# Fitting an antibody to an ANTAR domain protein

The target is an ANTAR domain-containing protein from Streptomyces. The site spans several helices and their adjoining loops, and mixes charged and hydrophobic side chains.

Target sequence: MTQHGHERPDGATGSDEEVAEEVAELKEEVAQLQQAVQSHAIVDQAIGLLVGLGQITPAEAWDALREVSMNTNTKLREVAETLIDWGCSGVLPGDIRAELEHRLMQQRRNSQCADVEPPTG

The binder is an antibody Fv with a heavy chain (HC) and a light chain (LC).

Starting sequences: VH: QVHLVQSGAEVKKPGASVKVSCKASGYTFTDYYIHWVRQAPGQRLEWMGWINPEKGNKRYSQKFQDRVTITRDTSASTAYMELSSLRSEDTAVYYCALNEDNPKNYALGIWGQGTMVTVSS VL: DIVMTQSPDSLAVSLGERATINCKSSQNLLALLFAQNVLAWYQQKPGQPPKLLFYWASTRASGVPDRFSGSGSGTDFTLTISSLQAEDVAVYYCHQNYGLSQTFGGGTKVEIK

The predicted pose of the binder on its target:
Amino acid sequence: MTQHGHERPDGATGSDEEVAEEVAELKEEVAQLQQAVQSHAIVDQAIGLLVGLGQITPAEAWDALREVSMNTNTKLREVAETLIDWGCSGVLPGDIRAELEHRLMQQRRNSQCADVEPPTG
Amino acid sequence: QVHLVQSGAEVKKPGASVKVSCKASGYTFTDYYIHWVRQAPGQRLEWMGWINPEKGNKRYSQKFQDRVTITRDTSASTAYMELSSLRSEDTAVYYCALNEDNPKNYALGIWGQGTMVTVSS
Amino acid sequence: DIVMTQSPDSLAVSLGERATINCKSSQNLLALLFAQNVLAWYQQKPGQPPKLLFYWASTRASGVPDRFSGSGSGTDFTLTISSLQAEDVAVYYCHQNYGLSQTFGGGTKVEIK
């Protein structure tokens, strides 16, 4: 395993490259996990927005986002980002607005939060 | 200034297809959904569908979904509507339209000049 | 589909008099996310494309004269011309974009009496 002819201090060239490859694989895995955590955080922010606006539970907000994602053929993270951006800009694509309004109205009729008045300005 | 310029009038026989073009200018083509609306002589306006030029996703009116195909060419800033299996009742003016303040008010503020399609034997 | 019903089908009004056009939807058009009714009004003259008059039921589009007003909410909407002018002779349409599909009313033809 170790060859002195490679002039490397800890001996085996194959051992050094195996460690370097393992480190690269772990770094890639960490980056993928960090991106997944970010995606969940964005979706959770959109859920919180819908809970506040829709007088619905977090589970109902999740279901609404999932249905909008499916019915608009838009990734869940992208739907969530669009809603967060709408909160700042007031801009919401018509297909996302219509699907979301449809789902929210159905869920508000059945929600336990429907007995509590929504936060208002 | 935002403009929608449509292709010229068409005369077709029953069973044929027609493809109407709608060239957009004066704005970023991918920012706004393009809608297609038709009007038979003396009749109400009928919404046929829309396309999101950015993603290419679309929604068709249930009435037309078996016969209509809406497409776009982003490099040409042009949307297309193709209606197949033409019948005499498809004689109408076909409009493209967009929401110039997309997507804040969901109304159709900019209209093409219209394309007369006549279906006769 | 959300059915849009306009009344009357035609309306003859003397110059300077009030014209009232009604539109009723089969469903509530109030968008929760915007606290606004997704209802628009259009004017169409012969040989021309429609011209947007109002969106959000009562918000005036650019260049629309003050004599026009839009009102109503939920399922019942009204377009009013307070003092009819000769150039107001047209067909008027309501339009909903609340639902997954869009629909127009049958139109109201406004003529001079």
């Amino acid at each position: 395993m170790t060859q002195h002819g490679h002039e490397r201090p800890d001996g085996a060239t194959g051992s050094d490259e195996e460690v370097a490859e393992e480190v690269a694989e772990l770094k890639e895995e960490v980056a993928q996990l960090q991106q997944a955590v970010q995606s969940h955080a964005i979706v959770d922010q959109a859920i919180g927005l819908l809970v506040g606006l829709g007088q619905i539970t977090p589970a109902e907000a999740w279901d609404a986002l999932r249905e909008v994602s499916m019915n608009t053929n838009t990734k869940l993270r992208e739907v969530a980002e669009t809603l967060i951006d709408w909160g700042c800009s007031g801009v919401l694509p018509g297909d996302i607005r219509a699907e979301l309004e449809h789902r929210l109205m159905q869920q508000r009729r059945n929600s336990q939060c429907a007995d509590v008045e929504p936060p208002t300005g | 200034q935002v403009h929608l310029v449509q292709s010229g009038a068409e005369v077709k026989k029953p069973g044929a297809s027609v493809k109407v073009s709608c060239k957009a200018s004066g704005y970023t083509f991918t920012d706004y959904y393009i809608h297609w609306v038709r009007q038979a002589p003396g009749q109400r306006l009928e919404w046929m569908g829309w396309i999101n030029p950015e993603k290419g996703n679309k929604r068709y009116s249930q009435k037309f979904q078996d016969r209509v195909t809406i497409t776009r060419d982003t490099s040409a800033s042009t949307a297309y509507m193709e209606l197949s299996s033409l019948r005499s009742e498809d004689t109408a003016v076909y409009y493209c339209a967009l929401n110039e303040d997309n997507p804040k008010n969901y109304a159709l503020g900019i209209w093409g000049q219209g394309t007369m399609v006549t279906v006769s034997s | 589909d959300i059915v849009m019903t306009q009344s009357p089908d035609s309306l003859a009004v003397s110059l300077g008099e009030r014209a009232t056009i009604n539109c009723k939807s089969s469903q509530n058009l109030l968008a929760l996310l915007f606290a606004q009714n997704v209802l628009a009004w259009y004017q169409q003259k012969p040989g021309q494309p429609p011209k947007l008059l109002f969106y959000w039921a009562s918000t005036r589009a650019s260049g629309v004269p003050d004599r026009f007003s839009g009102s109503g909410s939920g399922t019942d909407f009204t377009l009013t011309i307070s003092s009819l002018q000769a150039e107001d002779v047209a067909v008027y349409y309501c339009h909903q974009n609340y639902g997954l599909s869009q629909t127009f009313g049958g139109g109201t033809k406004v003529e001079i009496k």

Numbering runs sequentially along each chain. Binder residues are marked HC or LC, and all others belong to the target. Every structure and every effect on binding comes from a computer model's assessment of the interface, and none is measured.

## 1. LC Leu32Arg

Problem: LC Leu32, in CDR-L1, rests against Arg108 while its backbone hydrogen-bonds to Glu101. What does LC Leu32Arg do to the starting design?

Solution: It is predicted to destabilize the complex strongly and is dropped. The mutant has no reliable pose, but repulsion from Arg108 is a plausible cause.

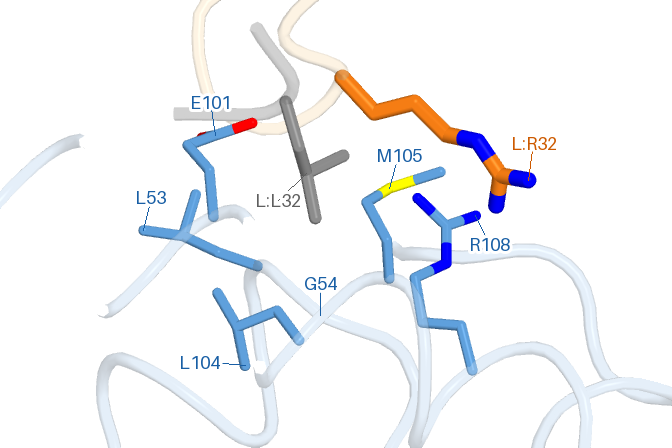
LC Leu32Arg is overlaid on the earlier pose near Glu101 and Arg108, with the old side chain gray, the new one orange and target residues blue. Here and below, any dashes link polar atoms that lie close in one sampled model; some don't hold up in repeat predictions, and the text doesn't count them.

## 2. HC Tyr33Arg and LC Leu100Phe

Problem: HC Tyr33, in CDR-H1, touches and hydrogen-bonds to Asp95. LC Leu100, in CDR-L3, lies against Ala98 and Glu99. How do HC Tyr33Arg and LC Leu100Phe fare together?

Solution: Strong destabilization is predicted, so the starting design remains the current lead. The new contacts are uncertain. Losing the tyrosine contact or crowding the helix with phenylalanine could each be responsible.

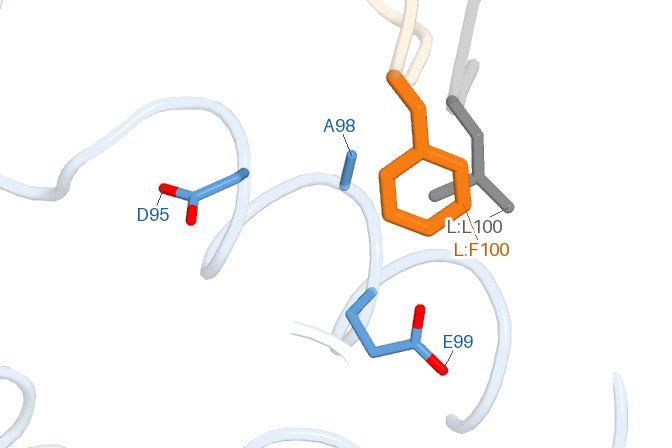
LC Leu100Phe is shown with Asp95, Ala98 and Glu99.

## 3. LC Ala31Ser

Problem: LC Ala31, in CDR-L1, only grazes Arg97 and Glu101. What follows when LC Ala31Ser adds a hydroxyl?

Solution: The mutation is predicted to stabilize the complex, and this mutant becomes the current lead. The serine hydrogen-bonds to Glu101, and LC Leu33 gains contact with Arg97. A small donor probably suits the carboxylate because it adds a bond with little bulk.

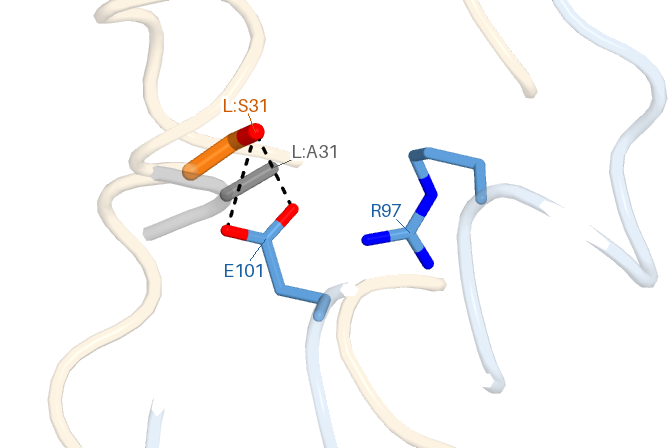
LC Ala31Ser is shown with Arg97 and Glu101.

## 4. LC Leu32Lys

Problem: LC Leu32 still meets Arg108 with its side chain and Glu101 with its backbone. What is the effect of LC Leu32Lys?

Solution: Lysine is predicted to destabilize the complex greatly and is not kept. The backbone bond survives, but a positive charge now sits close to Arg108. Repulsion would account for both the lysine and arginine results.

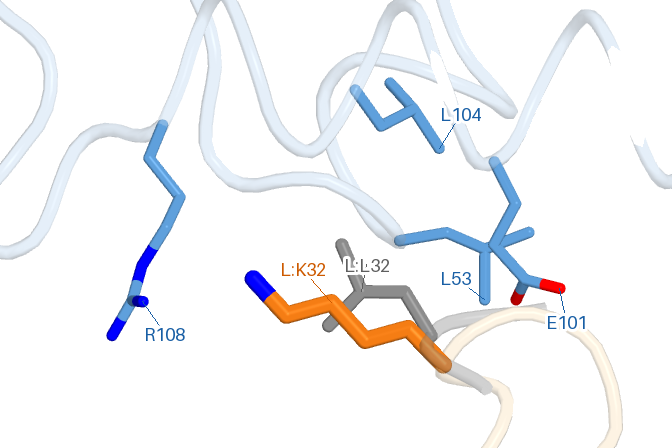
LC Leu32Lys is shown with Glu101, Leu104 and Arg108.

## 5. LC Ser31Leu and LC Ala35Ser

Problem: LC Ser31 hydrogen-bonds to Glu101, while LC Ala35 in the same loop has no lasting target contact. What happens with LC Ser31Leu plus LC Ala35Ser?

Solution: The pair is predicted to be strongly destabilizing, and the current lead stands. No dependable pose emerges. Leucine cannot make the serine's hydrogen bond, a likely cost, although the second mutation may contribute.

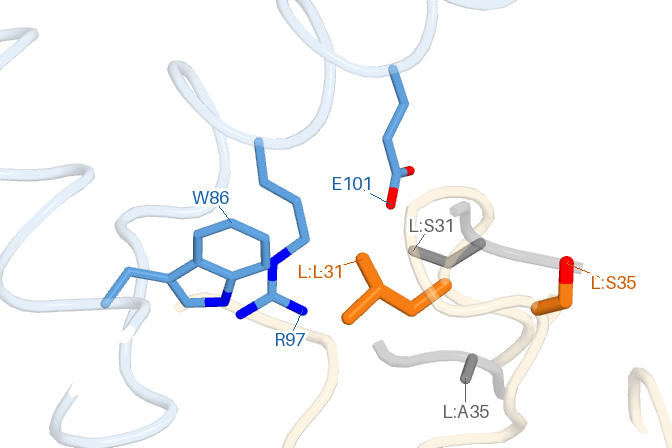
LC Ser31Leu and LC Ala35Ser are shown with Trp86, Arg97 and Glu101.

## 6. HC Lys104Pro and LC Leu33Val

Problem: HC Lys104, in CDR-H3, leans on Val91. LC Leu33, in CDR-L1, nestles among Trp86, Arg97, Leu100 and Glu101. How does the complex respond to HC Lys104Pro with LC Leu33Val?

Solution: A large destabilization is predicted, and both are discarded. The model cannot place this mutant with confidence. Valine may be too short to fill the leucine's space, or proline may distort CDR-H3.

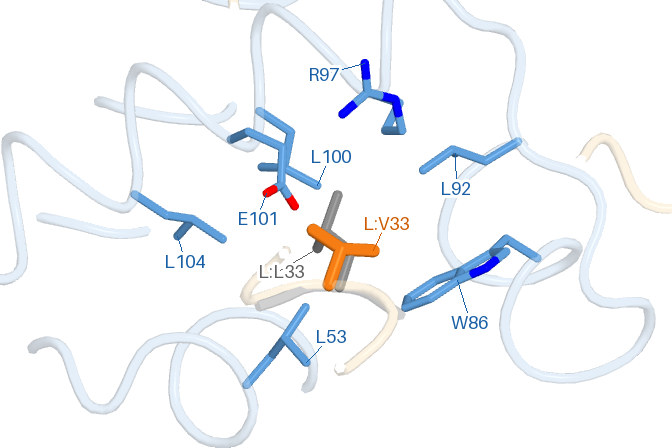
LC Leu33Val is shown with Trp86, Arg97, Leu100 and Glu101.

## 7. LC Ser31Gly

Problem: LC Ser31Gly removes the side chain that bonds to Glu101. How does the smallest residue compare?

Solution: Glycine is predicted to destabilize the complex strongly, so serine stays. The glycine hardly reaches Glu101, and LC Leu33 loses Arg97, though LC Leu32 picks up Leu104. The missing hydrogen bond, perhaps with a more flexible loop, is the likely reason.

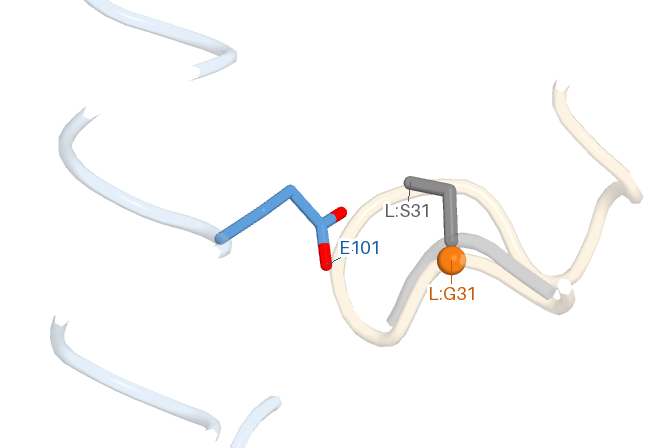
LC Ser31Gly is shown with Glu101.

## 8. LC Ser31Arg

Problem: LC Ser31Arg replaces the hydroxyl bonded to acidic Glu101 with a long, positive side chain. What does the exchange do?

Solution: The prediction is strong destabilization, and the current lead is retained. Without a trustworthy pose the cause is unclear, but arginine may be too large. Among the residues tried here, only serine is both small and able to donate a side-chain hydrogen bond.

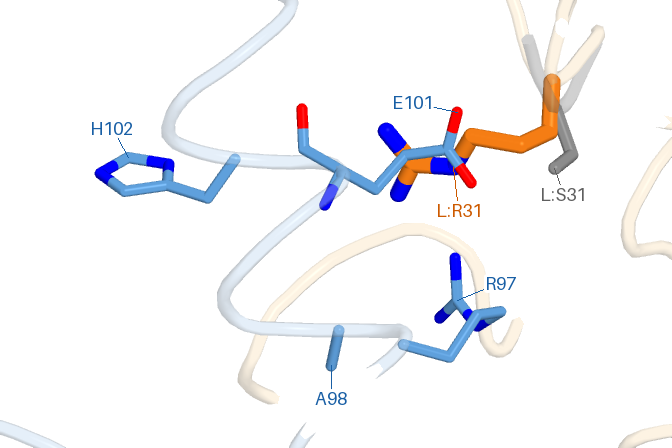
LC Ser31Arg is overlaid on the earlier pose near Arg97, Ala98, Glu101 and His102.

## 9. HC Asp101Lys and HC Pro103Ser

Problem: In CDR-H3, HC Asp101 has no consistent target contact, and HC Pro103 sits against Val91. What comes of combining HC Asp101Lys and HC Pro103Ser?

Solution: Together they are predicted to stabilize the complex, and both enter the current lead. The lysine only brushes Leu92, Pro93 and Gly94, and the serine skims Val91. Elsewhere, HC Tyr33 gains contact with Gly94 and hydrogen bonds to the backbone of Gly94 and Asp95. The altered loop may let that tyrosine settle closer, but neither mutation can be credited alone.

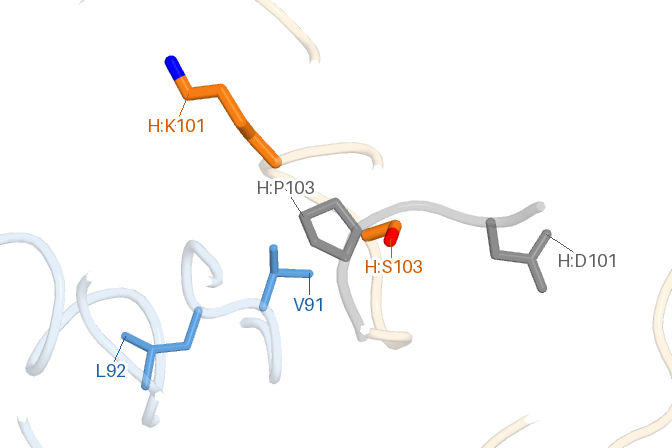
HC Pro103Ser and HC Asp101Lys are shown with Val91 and Leu92.

## 10. HC Asn99Gln and LC Tyr98Leu

Problem: HC Asn99, in CDR-H3, makes no persistent target contact. LC Tyr98, in CDR-L3, lies against Glu101, and its backbone hydrogen-bonds to Arg97. What do HC Asn99Gln and LC Tyr98Leu do jointly?

Solution: Stabilization is predicted, and both are carried forward. The leucine keeps the tyrosine's contacts and adds Met105, the glutamine grazes Gly94, and HC Lys104 gains Gly90. Leucine against methionine is a reasonable hydrophobic match, though its share of the gain is unknown.

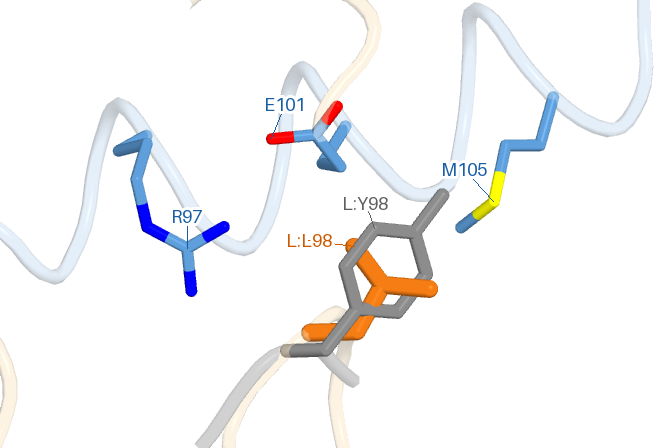
LC Tyr98Leu is shown with Arg97, Glu101 and Met105.

## 11. HC Tyr106Asp and LC Leu33His

Problem: HC Tyr106, in CDR-H3, hydrogen-bonds to the Leu92 backbone and covers Gly94 and Arg97. LC Leu33 contacts Trp86, Arg97, Leu100 and Glu101. How does a mutant with HC Tyr106Asp and LC Leu33His compare?

Solution: These mutations are predicted to destabilize the complex, and neither is kept. The aspartate makes only slight contact with Arg97, and the histidine moves against Leu53, bonding to its backbone. LC Phe34 gains Leu100 and Leu104, while HC Lys104 loses Gly90. Lost packing at either mutated position probably outweighs the additions.

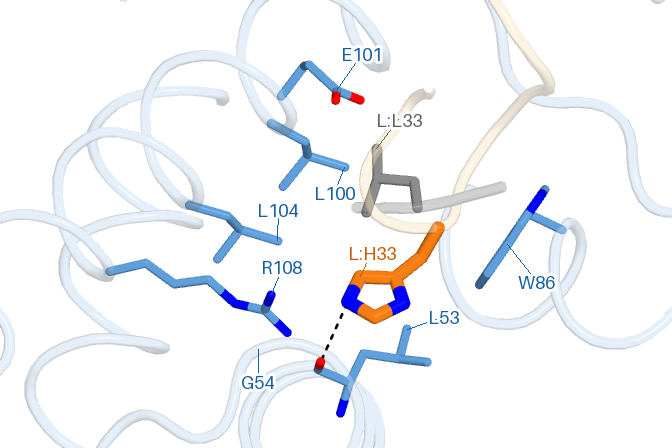
LC Leu33His is shown with Leu53, Trp86, Leu100 and Glu101.

## 12. LC Phe34Ile

Problem: LC Phe34, in CDR-L1, presses against Trp86, Leu92 and Arg97. What results from the hydrophobic swap LC Phe34Ile?

Solution: Isoleucine is predicted to destabilize the complex, so phenylalanine stays. The new residue retains only Arg97, and LC Leu32 loses Leu104 and Met105. LC Leu33 gains Leu92, and HC Lys101 bonds to Gly94 backbone to backbone. The broad ring seems better able to span Trp86 and Leu92.

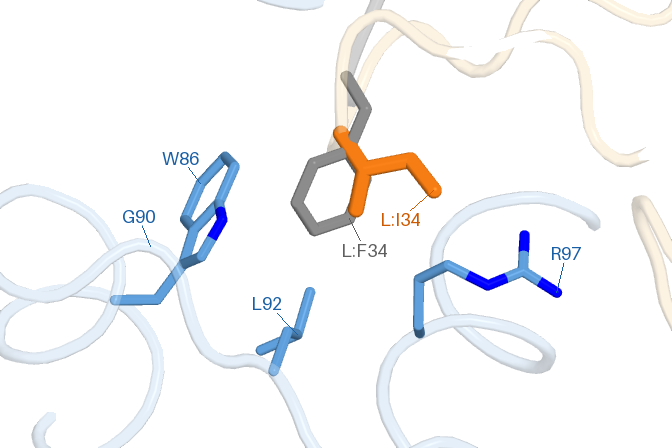
LC Phe34Ile is shown with Trp86, Leu92 and Arg97.

## 13. HC Lys104Ile

Problem: HC Lys104 now rests on Gly90 in a target loop. What happens when HC Lys104Ile removes its charge?

Solution: Predicted stability is about the same, and the current lead keeps lysine. Isoleucine lightly touches Gly90, Val91 and Leu92, and the result suggests that the charge contributes little here.

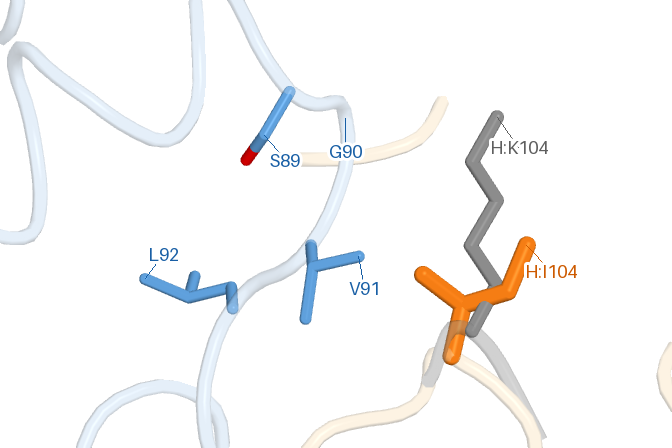
HC Lys104Ile is shown with Gly90, Val91 and Leu92.

## 14. HC Tyr33Phe and LC Leu100Ile

Problem: HC Tyr33 lies against Gly94 and Asp95, hydrogen-bonding to their backbone and the Asp95 side chain. LC Leu100 contacts Ala98, Glu99 and His102. What is the result of HC Tyr33Phe with LC Leu100Ile?

Solution: The pair is predicted to leave stability essentially unchanged and is not adopted. Phenylalanine loses the hydrogen bonds but covers Pro93, Gly94 and Asp95, while isoleucine keeps Glu99 and His102. The ring may matter more than its hydroxyl, unless the two mutations offset each other.

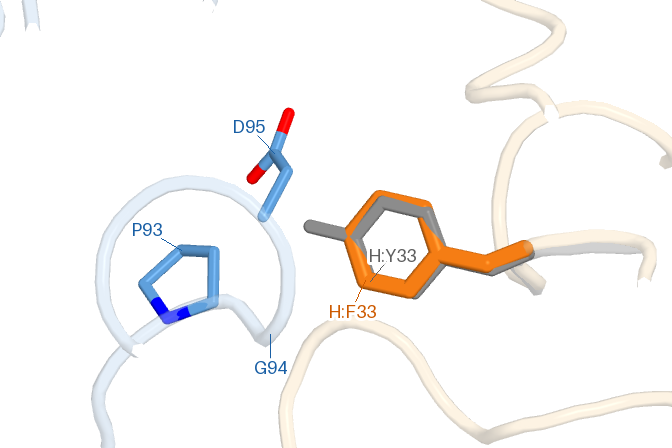
HC Tyr33Phe is shown with Pro93, Gly94 and Asp95.

## What this target wants

The best design is mutant 10, carrying LC Ala31Ser, LC Tyr98Leu, HC Asn99Gln, HC Asp101Lys and HC Pro103Ser. Its interface is confidently modelled, and its complex is predicted to be far more stable than the starting one.

Final sequences: VH: QVHLVQSGAEVKKPGASVKVSCKASGYTFTDYYIHWVRQAPGQRLEWMGWINPEKGNKRYSQKFQDRVTITRDTSASTAYMELSSLRSEDTAVYYCALQEKNSKNYALGIWGQGTMVTVSS VL: DIVMTQSPDSLAVSLGERATINCKSSQNLLSLLFAQNVLAWYQQKPGQPPKLLFYWASTRASGVPDRFSGSGSGTDFTLTISSLQAEDVAVYYCHQNLGLSQTFGGGTKVEIK

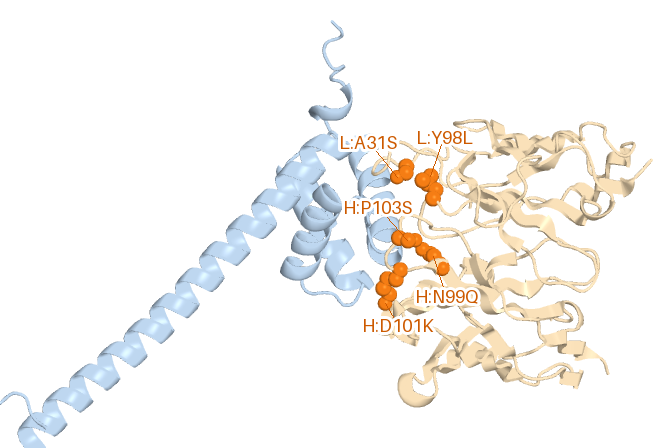
The final complex shows the target in pale blue and the binder in pale orange, with side chains that differ from the start as orange spheres.

The predictions favor a CDR-L1 with a small hydrogen-bond donor, LC Ser31, facing Glu101, followed by hydrophobic side chains. LC Leu32 meets Leu104, Met105 and Arg108, while LC Leu33 and aromatic LC Phe34 cover the patch around Trp86. In CDR-L3, aliphatic residues at LC 98 and LC 100 lie along the helix, and the backbone of LC Asn97 and LC Leu98 bonds to Arg97.

On the heavy chain, the favored design places aromatic rings at HC 33 and HC 106 around Gly94. HC Trp50, HC Asn52 and HC Asn57 surround Asp95, and HC Lys55 and HC Arg59 form salt bridges to Glu78 and Glu99 respectively, although no mutant tests these five positions. HC 104 appears to accept lysine or isoleucine.

The predictions disfavor positive charge at LC 32, glycine or bulky residues at LC 31, and isoleucine in place of the ring at LC 34. Shorter or polar replacements for LC Leu33 and HC Tyr106 also look risky, though that evidence comes only from paired mutations.